# Design review: a minibinder against an Onchocercidae I-set domain

The target is an immunoglobulin I-set domain-containing protein from the Onchocercidae, a family of filarial worms. The sequence used here may cover only one domain of it.

Target sequence: MVYDDLAGIEPKFLQNLKYDEIYDCLQLACHVSGYPIPYVTFHFRNRRITSNQRINIDRKNDWWILRINNCTVDDEGKYIAVARNRIGRVISSCSVILSNKDPTTYIADV

Starting minibinder, 84 residues: QAVELTDDDNTYRIYPYPDAAIIETSDGDEYVLNGEVTGDTITYSFEDENDTVYSATKKSDKKLTDKELAKMALEIIKLYKKNQ

Predicted structure:
Amino acid sequence: MVYDDLAGIEPKFLQNLKYDEIYDCLQLACHVSGYPIPYVTFHFRNRRITSNQRINIDRKNDWWILRINNCTVDDEGKYIAVARNRIGRVISSCSVILSNKDPTTYIADV
Amino acid sequence: QAVELTDDDNTYRIYPYPDAAIIETSDGDEYVLNGEVTGDTITYSFEDENDTVYSATKKSDKKLTDKELAKMALEIIKLYKKNQ
Repeated sequence: MVYDDLAGIEPKFLQNLKYDEIYDCLQLACHVSGYPIPYVTFHFRNRRITSNQRINIDRKNDWWILRINNCTVDDEGKYIAVARNRIGRVISSCSVILSNKDPTTYIADV
Repeated sequence: QAVELTDDDNTYRIYPYPDAAIIETSDGDEYVLNGEVTGDTITYSFEDENDTVYSATKKSDKKLTDKELAKMALEIIKLYKKNQ
């Protein structure tokens, strides 16, 4: 292991955890800075979320993105993102309320 | 910031926030607790794999210190670990 002589930088949310609902897909995203590059985990109902066929966790640059496909009312609630490196820890949370079970909406004639 | 608490066997590093708490144990475990503030009441909770909920609630008309919050959070995890 290479010894690092540089002081590190605690994780910081440049953009706090926020969600979007796109049809039946729930997307949560946050933007994190820090050195060494922080690692982010997502939590729901006090459990760490891991990727599977419905759930995808991606990192692109300093953005961390949680996608939950085919989301239902069971996916509503508080999500917590934890960013961590060897220097420190920081959290951000948001509460998800799903608004649409039927994506088709017709506007009546004027 | 982090609060360090120690008992006879373990050191705990606790990051208490109003909406969550993070507890790191000296044996390498990490726990992420839900936090909720309603008026002058704060609740921390933790749900295990069997859907058992461990919670602690404190009502205070004064802002609780980080050490007080950390002690609240730690008691939840100690109770959880005792029941394993």

The site spans several target strands and their adjoining loops. Ile80, Val82 and Ile91 form a hydrophobic patch, accompanied by the polar His43 and Ser93 and the basic Lys78, Arg84 and Arg89. One loop contributes Arg45, Asn46 and Arg47. All structures and outcomes here are computed, and none comes from a laboratory measurement.

Each mutant is made from, and compared with, the best design so far, called the template.

## The target's Asn46 loop and hydrophobic patch

For aspartate 48 to glycine, in binder strand 5, the predicted outcome is essentially no change in affinity. Both residues hydrogen-bond to target Arg47 through the backbone, which may explain why the side chain is dispensable. A backbone bond to target Asn46 shifts from binder Asn34 to Glu47. The template keeps Asp48.

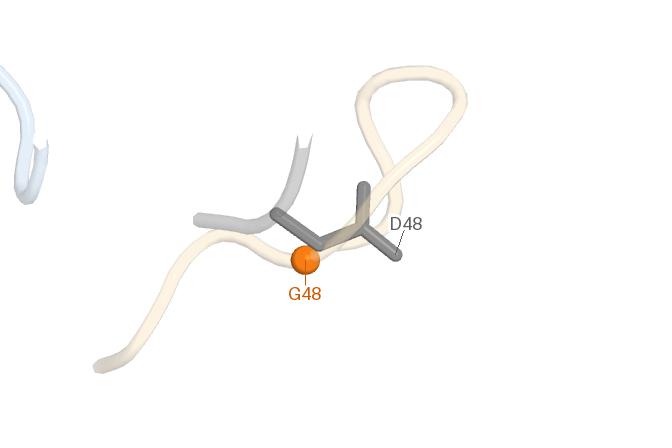
Aspartate 48 to glycine, with no target residue near enough to draw; close-ups show the old side chain in gray, the new in orange and target residues in blue. The close-ups each come from a single predicted structure, whose polar contacts are dashed; the text goes by what most predictions agree on, which may be fewer bonds.

Phenylalanine 46 to tyrosine, also in strand 5, receives a computed verdict of beneficial. Either ring rests against target Asn46, but the backbone bonding around that asparagine changes: binder Val32 and Glu47 gain hydrogen bonds to it while Asn34 loses one. The hydroxyl may therefore help indirectly, by adjusting how the strands meet the loop. Tyr46 enters the template.

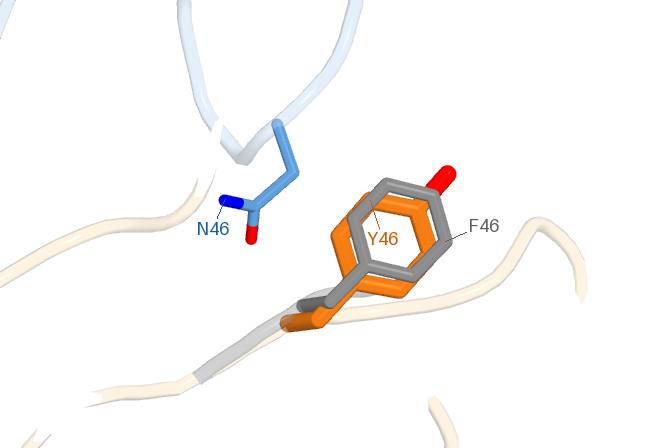
Phenylalanine 46 to tyrosine, beside target Asn46.

Combining alanine 20 to isoleucine, glutamate 24 to glutamine, serine 45 to asparagine and glutamate 47 to isoleucine is predicted to strongly disfavor complex formation. The mutant cannot be placed reliably on the target. In the template's strand 3, Ala20 fits against target Ile80 and Ile91, and Glu24 pairs with target Arg89, while Ser45 and Glu47 in strand 5 face the loop. Crowding at the patch and a lost salt bridge are plausible causes, but no edit is isolated, and none is kept.

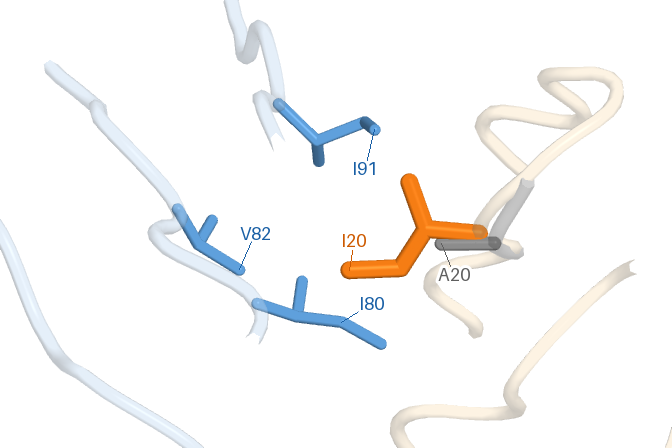
Alanine 20 to isoleucine, overlaid on the template's pose, with target Ile80, Val82 and Ile91.

The leucine 33 to tyrosine mutant is expected to lose affinity for the target. This strand 4 leucine only grazes target Asn46 and Ile80, and tyrosine grazes Asn46 alone. Binder Glu30 gains a salt bridge to target Arg89, but binder Ala20 and Ile22 come away from target Ile91, and Val32 from target Val82. The larger ring seems to disturb the hydrophobic fit of other residues, and Leu33 stays.

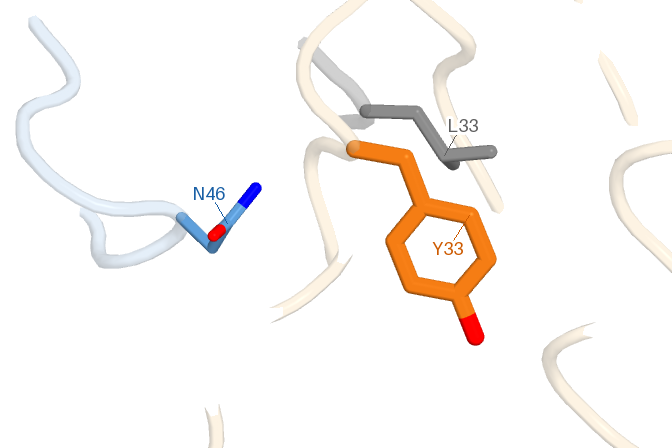
Leucine 33 to tyrosine, near target Asn46.

## Around target Lys78

With asparagine 34 to arginine, the prediction is a large loss of affinity. Binder Asn34, in strand 4, lies against target Lys78 and hydrogen-bonds to it, whereas the mutant has no dependable binding geometry. A long, positive side chain probably both crowds and repels the lysine. The edit is dropped.

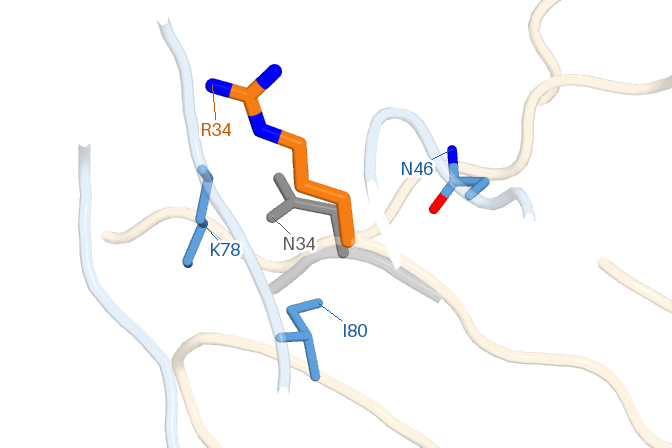
Asparagine 34 to arginine, with target Asn46, Lys78 and Ile80.

Next along the strand, glycine 35 to arginine is modelled as severely detrimental. Binder Gly35 makes a backbone hydrogen bond to target Lys78, and with arginine the docking becomes uncertain. Such a close backbone approach may leave little room for a side chain, whatever its charge. Gly35 remains.

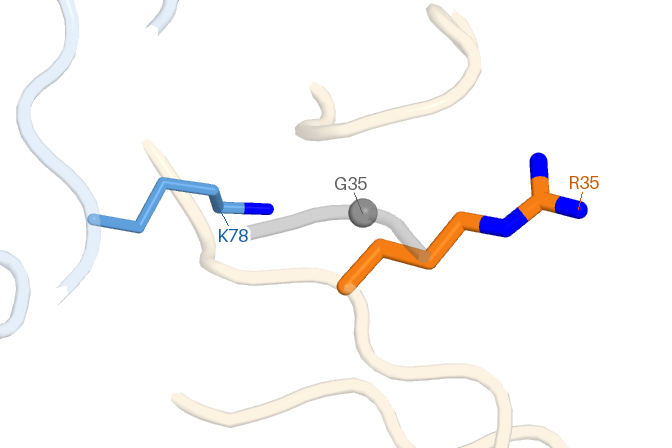
Glycine 35 to arginine, beside target Lys78.

## The target's Arg89 strand and Arg47 loop

Tyrosine 17 to asparagine, in binder strand 2, is predicted to favor complex formation. The tyrosine hydrogen-bonds to the backbone of target Arg89 and leans on Ile91, which asparagine only brushes. New packing appears nearby, with binder Tyr15, Asp19 and Ile22 meeting target Gly88, Ser93 and Arg89 respectively, although backbone bonds to target Asn46 and Arg47 are lost. Removing the ring may let its neighbors settle closer. Asn17 is carried forward.

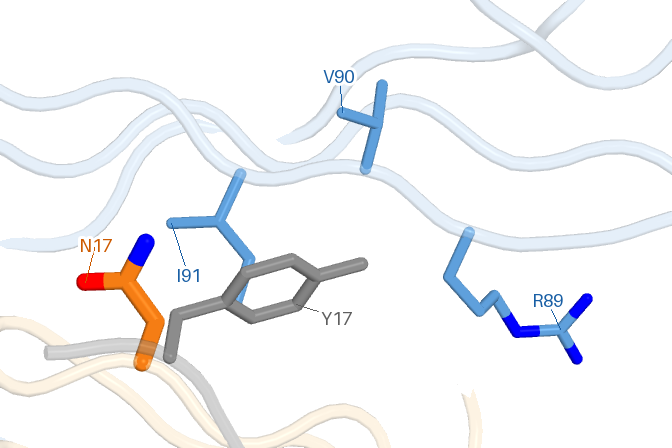
Tyrosine 17 to asparagine, with target Arg89, Val90 and Ile91.

The glutamate 47 to arginine mutant is expected to gain affinity. Binder Glu47 contacts target Asn46 and forms a salt bridge with target Arg47. The new arginine packs against both, at the price of bringing two positive charges together. Arginines can stack despite their charge, so the added packing may outweigh the repulsion. The template takes arginine at position 47.

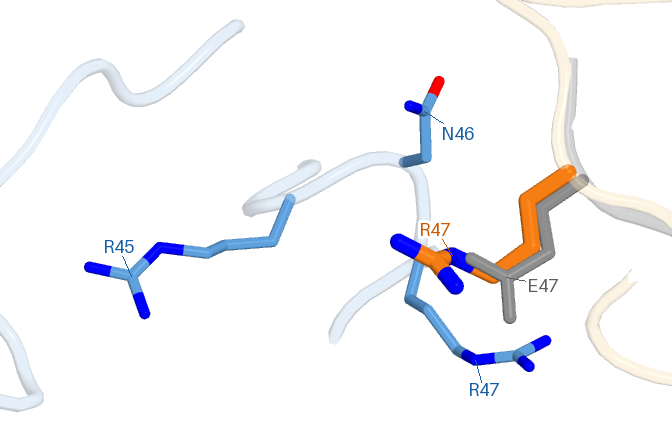
Binder glutamate 47 to arginine, with target Arg45, Asn46 and Arg47.

## The charged rim of the site

For tyrosine 15 to glutamate, aspartate 19 to glutamate, glycine 35 to glutamate and aspartate 51 to asparagine together, the predicted outcome is a steep loss of affinity. No trustworthy complex emerges. In the template, Tyr15 covers target Gly88 and Arg89, Asp19 engages target Lys78 and Ser93, Gly35 bonds to that same lysine, and Asp51 pairs with target Arg47. Any of the edits could be responsible, but adding acid against a basic site is evidently not enough. All are discarded.

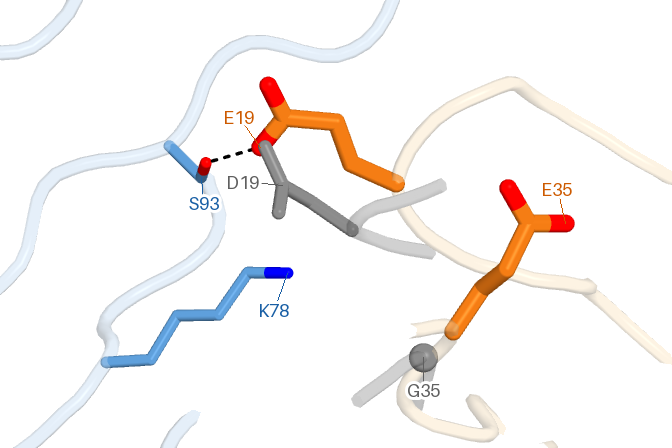
Aspartate 19 to glutamate and glycine 35 to glutamate, with target Lys78 and Ser93.

The computed verdict on tyrosine 15 to alanine, alanine 21 to serine, glutamate 30 to tyrosine and glutamate 36 to alanine is strongly detrimental. The binder's placement is again unresolved. The edits remove its Tyr15 ring, the Glu30 salt bridges to target Arg84 and Arg89, and the Glu36 bridge to target Lys78; binder Ala21 has only marginal contact with target Ile91. These effects cannot be separated, and the template stands.

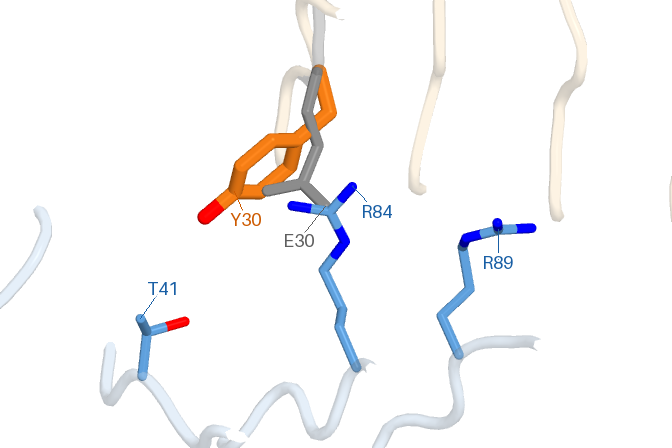
Glutamate 30 to tyrosine, with target Thr41, Arg84 and Arg89.

Together, glutamate 36 to aspartate, serine 45 to threonine, leucine 79 to alanine and lysine 82 to alanine are predicted to favor the complex. The shorter Asp36 gives up the salt bridge to target Lys78, while Thr45 retains serine's hydrogen bond to target Asn46. Binder Asn34 loses a backbone bond to that asparagine, and positions 79 and 82, in the binder's helix, make no lasting target contact before or after. Threonine generally suits strands and alanine helices, but the contacts do not explain the gain. All four edits join the template.

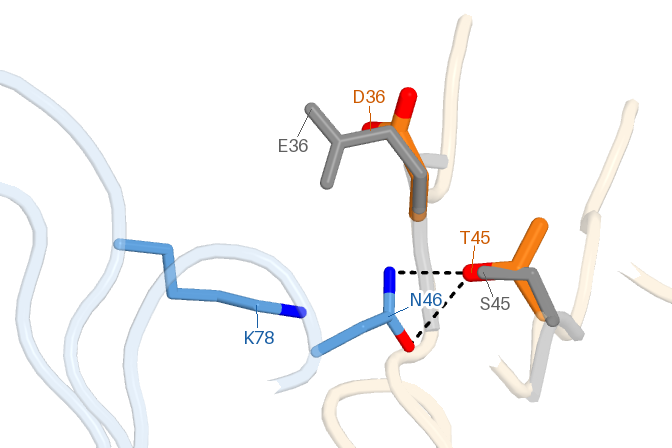
Serine 45 to threonine and glutamate 36 to aspartate, with target Asn46 and Lys78.

The tyrosine 15 to lysine mutant is expected to lose much of its affinity. Lysine finds a salt bridge to target Glu10 and a hydrogen bond to the backbone of target Arg89, but the ring's packing over Gly88 and Arg89 is gone. A glycine leaves a flat surface that an aromatic ring covers well, and the new polar contacts appear to be a poor substitute. Tyr15 is retained.

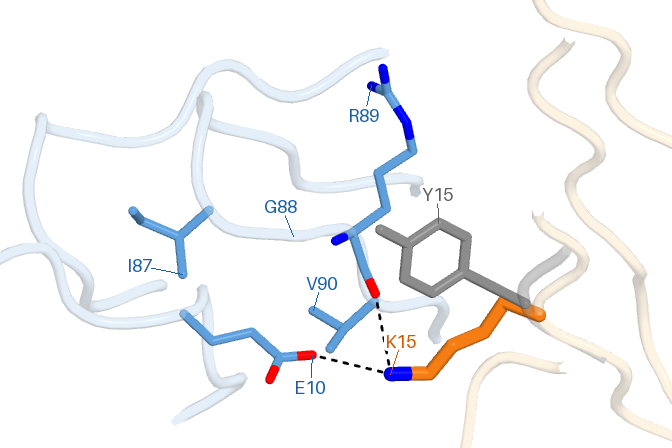
Tyrosine 15 to lysine, with target Glu10, Ile87, Gly88, Arg89 and Val90.

## The loop contacts and positions outside the interface

For asparagine 34 to aspartate, valine 37 to threonine, threonine 45 to serine and arginine 47 to threonine, the prediction is a loss of affinity. Binder Asp34 gains a salt bridge to target Lys78, Ser45 keeps the bond to target Asn46, and position 37 stays out of steady contact. Binder Thr47 still sits against the loop but lacks arginine's hydrogen bond to the backbone of target Arg45. That missing bond may contribute, though the edits are not tested separately. None is adopted.

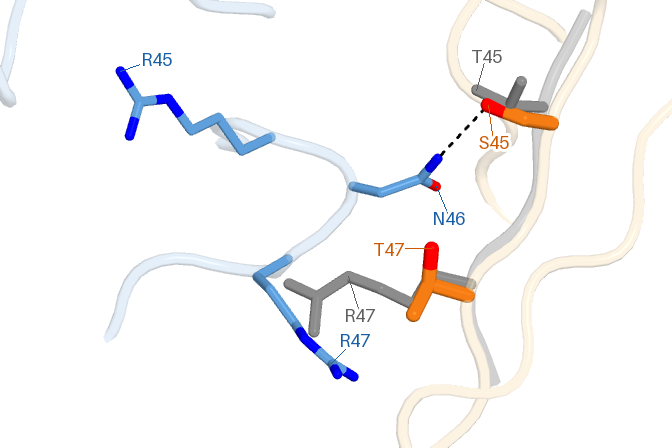
Binder arginine 47 to threonine and threonine 45 to serine, with target Arg45, Asn46 and Arg47.

Lysine 81 to leucine is computed to be inconsequential. Neither side chain at this binder helix position has a persistent target contact, which fits the indifference to losing its charge. The template keeps Lys81.

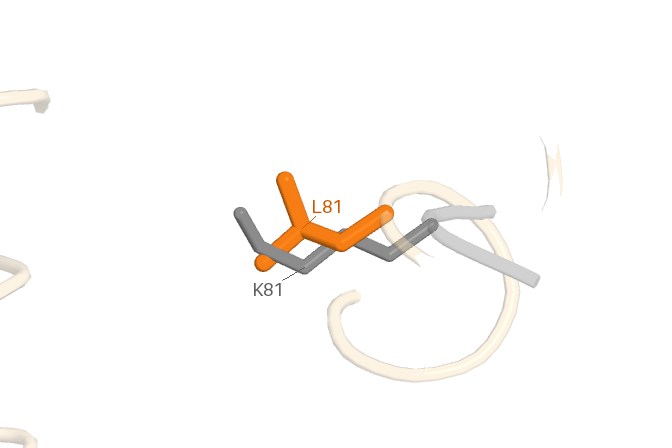
Lysine 81 to leucine, with no target residue close enough to show.

Arginine 47 to tryptophan is predicted to weigh heavily against complex formation. Tryptophan lies on target Arg45 and Asn46 and makes a backbone bond to Asn46, but loses the bond to Arg45 and the packing on target Arg47. Binder Tyr46 gains contact with target Asn46. Farther away, binder Tyr15 leaves target Gly88, Asp19 loses its bond to target Ser93, and Glu30 stops packing on target Arg84. The rigid ring may shift the whole binder, costing more than relief from like charges returns. Arginine stays.

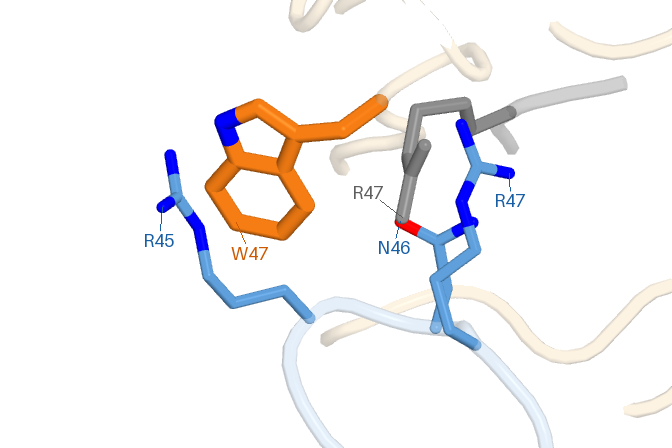
Binder arginine 47 to tryptophan, with target Arg45, Asn46 and Arg47.

The isoleucine 23 to glutamate mutant is expected to bind more weakly. Neither residue holds a target contact, and the only interface change is an added backbone bond between binder Arg47 and target Arg47, which does not explain the loss. Since its strand 3 neighbors Ile22 and Glu24 face the target, Ile23 probably points into the binder's core, where a charge would be costly. The edit is not kept.

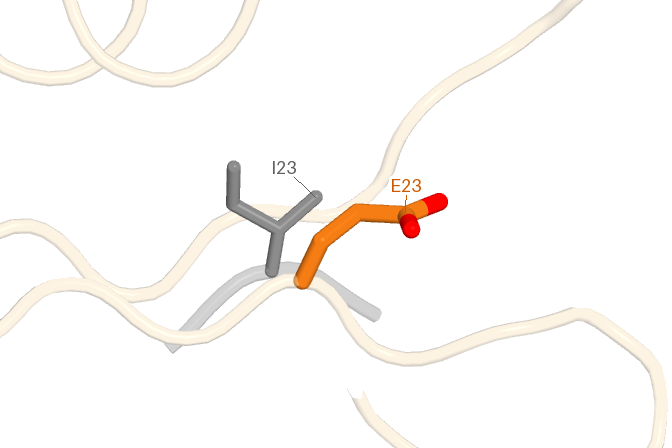
Isoleucine 23 to glutamate, with no target residue in drawing range.

## The interface as a whole

The best design carries tyrosine 17 to asparagine, glutamate 36 to aspartate, serine 45 to threonine, phenylalanine 46 to tyrosine, glutamate 47 to arginine, leucine 79 to alanine and lysine 82 to alanine. It is predicted to be far better than the starting design, and its interface is modelled with confidence.

Final sequence: QAVELTDDDNTYRIYPNPDAAIIETSDGDEYVLNGDVTGDTITYTYRDENDTVYSATKKSDKKLTDKELAKMALEIIKAYKANQ

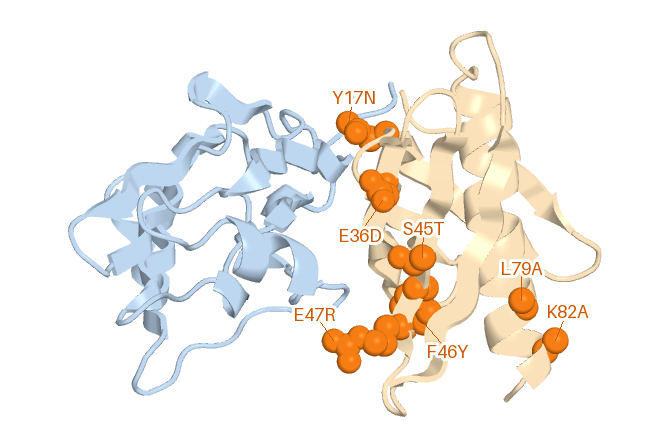
The final complex, with the target in pale blue, the binder in pale orange and side chains that differ from the start as orange spheres.

The predictions favor a center of compact hydrophobic residues, with binder Ala20, Ile22 and Val32 covering target Ile80, Val82 and Ile91. Beside it, they favor an aromatic ring at binder position 15 over target Gly88 and Arg89, and asparagine over the bulkier tyrosine at 17. Around the rim, binder Glu24 and Glu30 pair with target Arg89, Glu30 also with target Arg84, and Asp51 with target Arg47, while binder Asp19 bonds to target Lys78 and Ser93. None of these acids is edited alone, so their individual worth is uncertain.

At target Lys78, the modelled preference is for binder Gly35 and its backbone hydrogen bond. Along the target loop, the favored binder has a small hydroxyl side chain at 45, tyrosine at 46 and a long, flexible arginine at 47, despite the like charge opposite.

The predictions argue against arginine at binder position 34 or 35, tyrosine at 33, tryptophan at 47, lysine at 15 and an acid at 23. An extra salt bridge is an unreliable guide on this target, since several mutants gain one yet are predicted to bind more weakly. Preserving close packing across the site appears to be the safer course.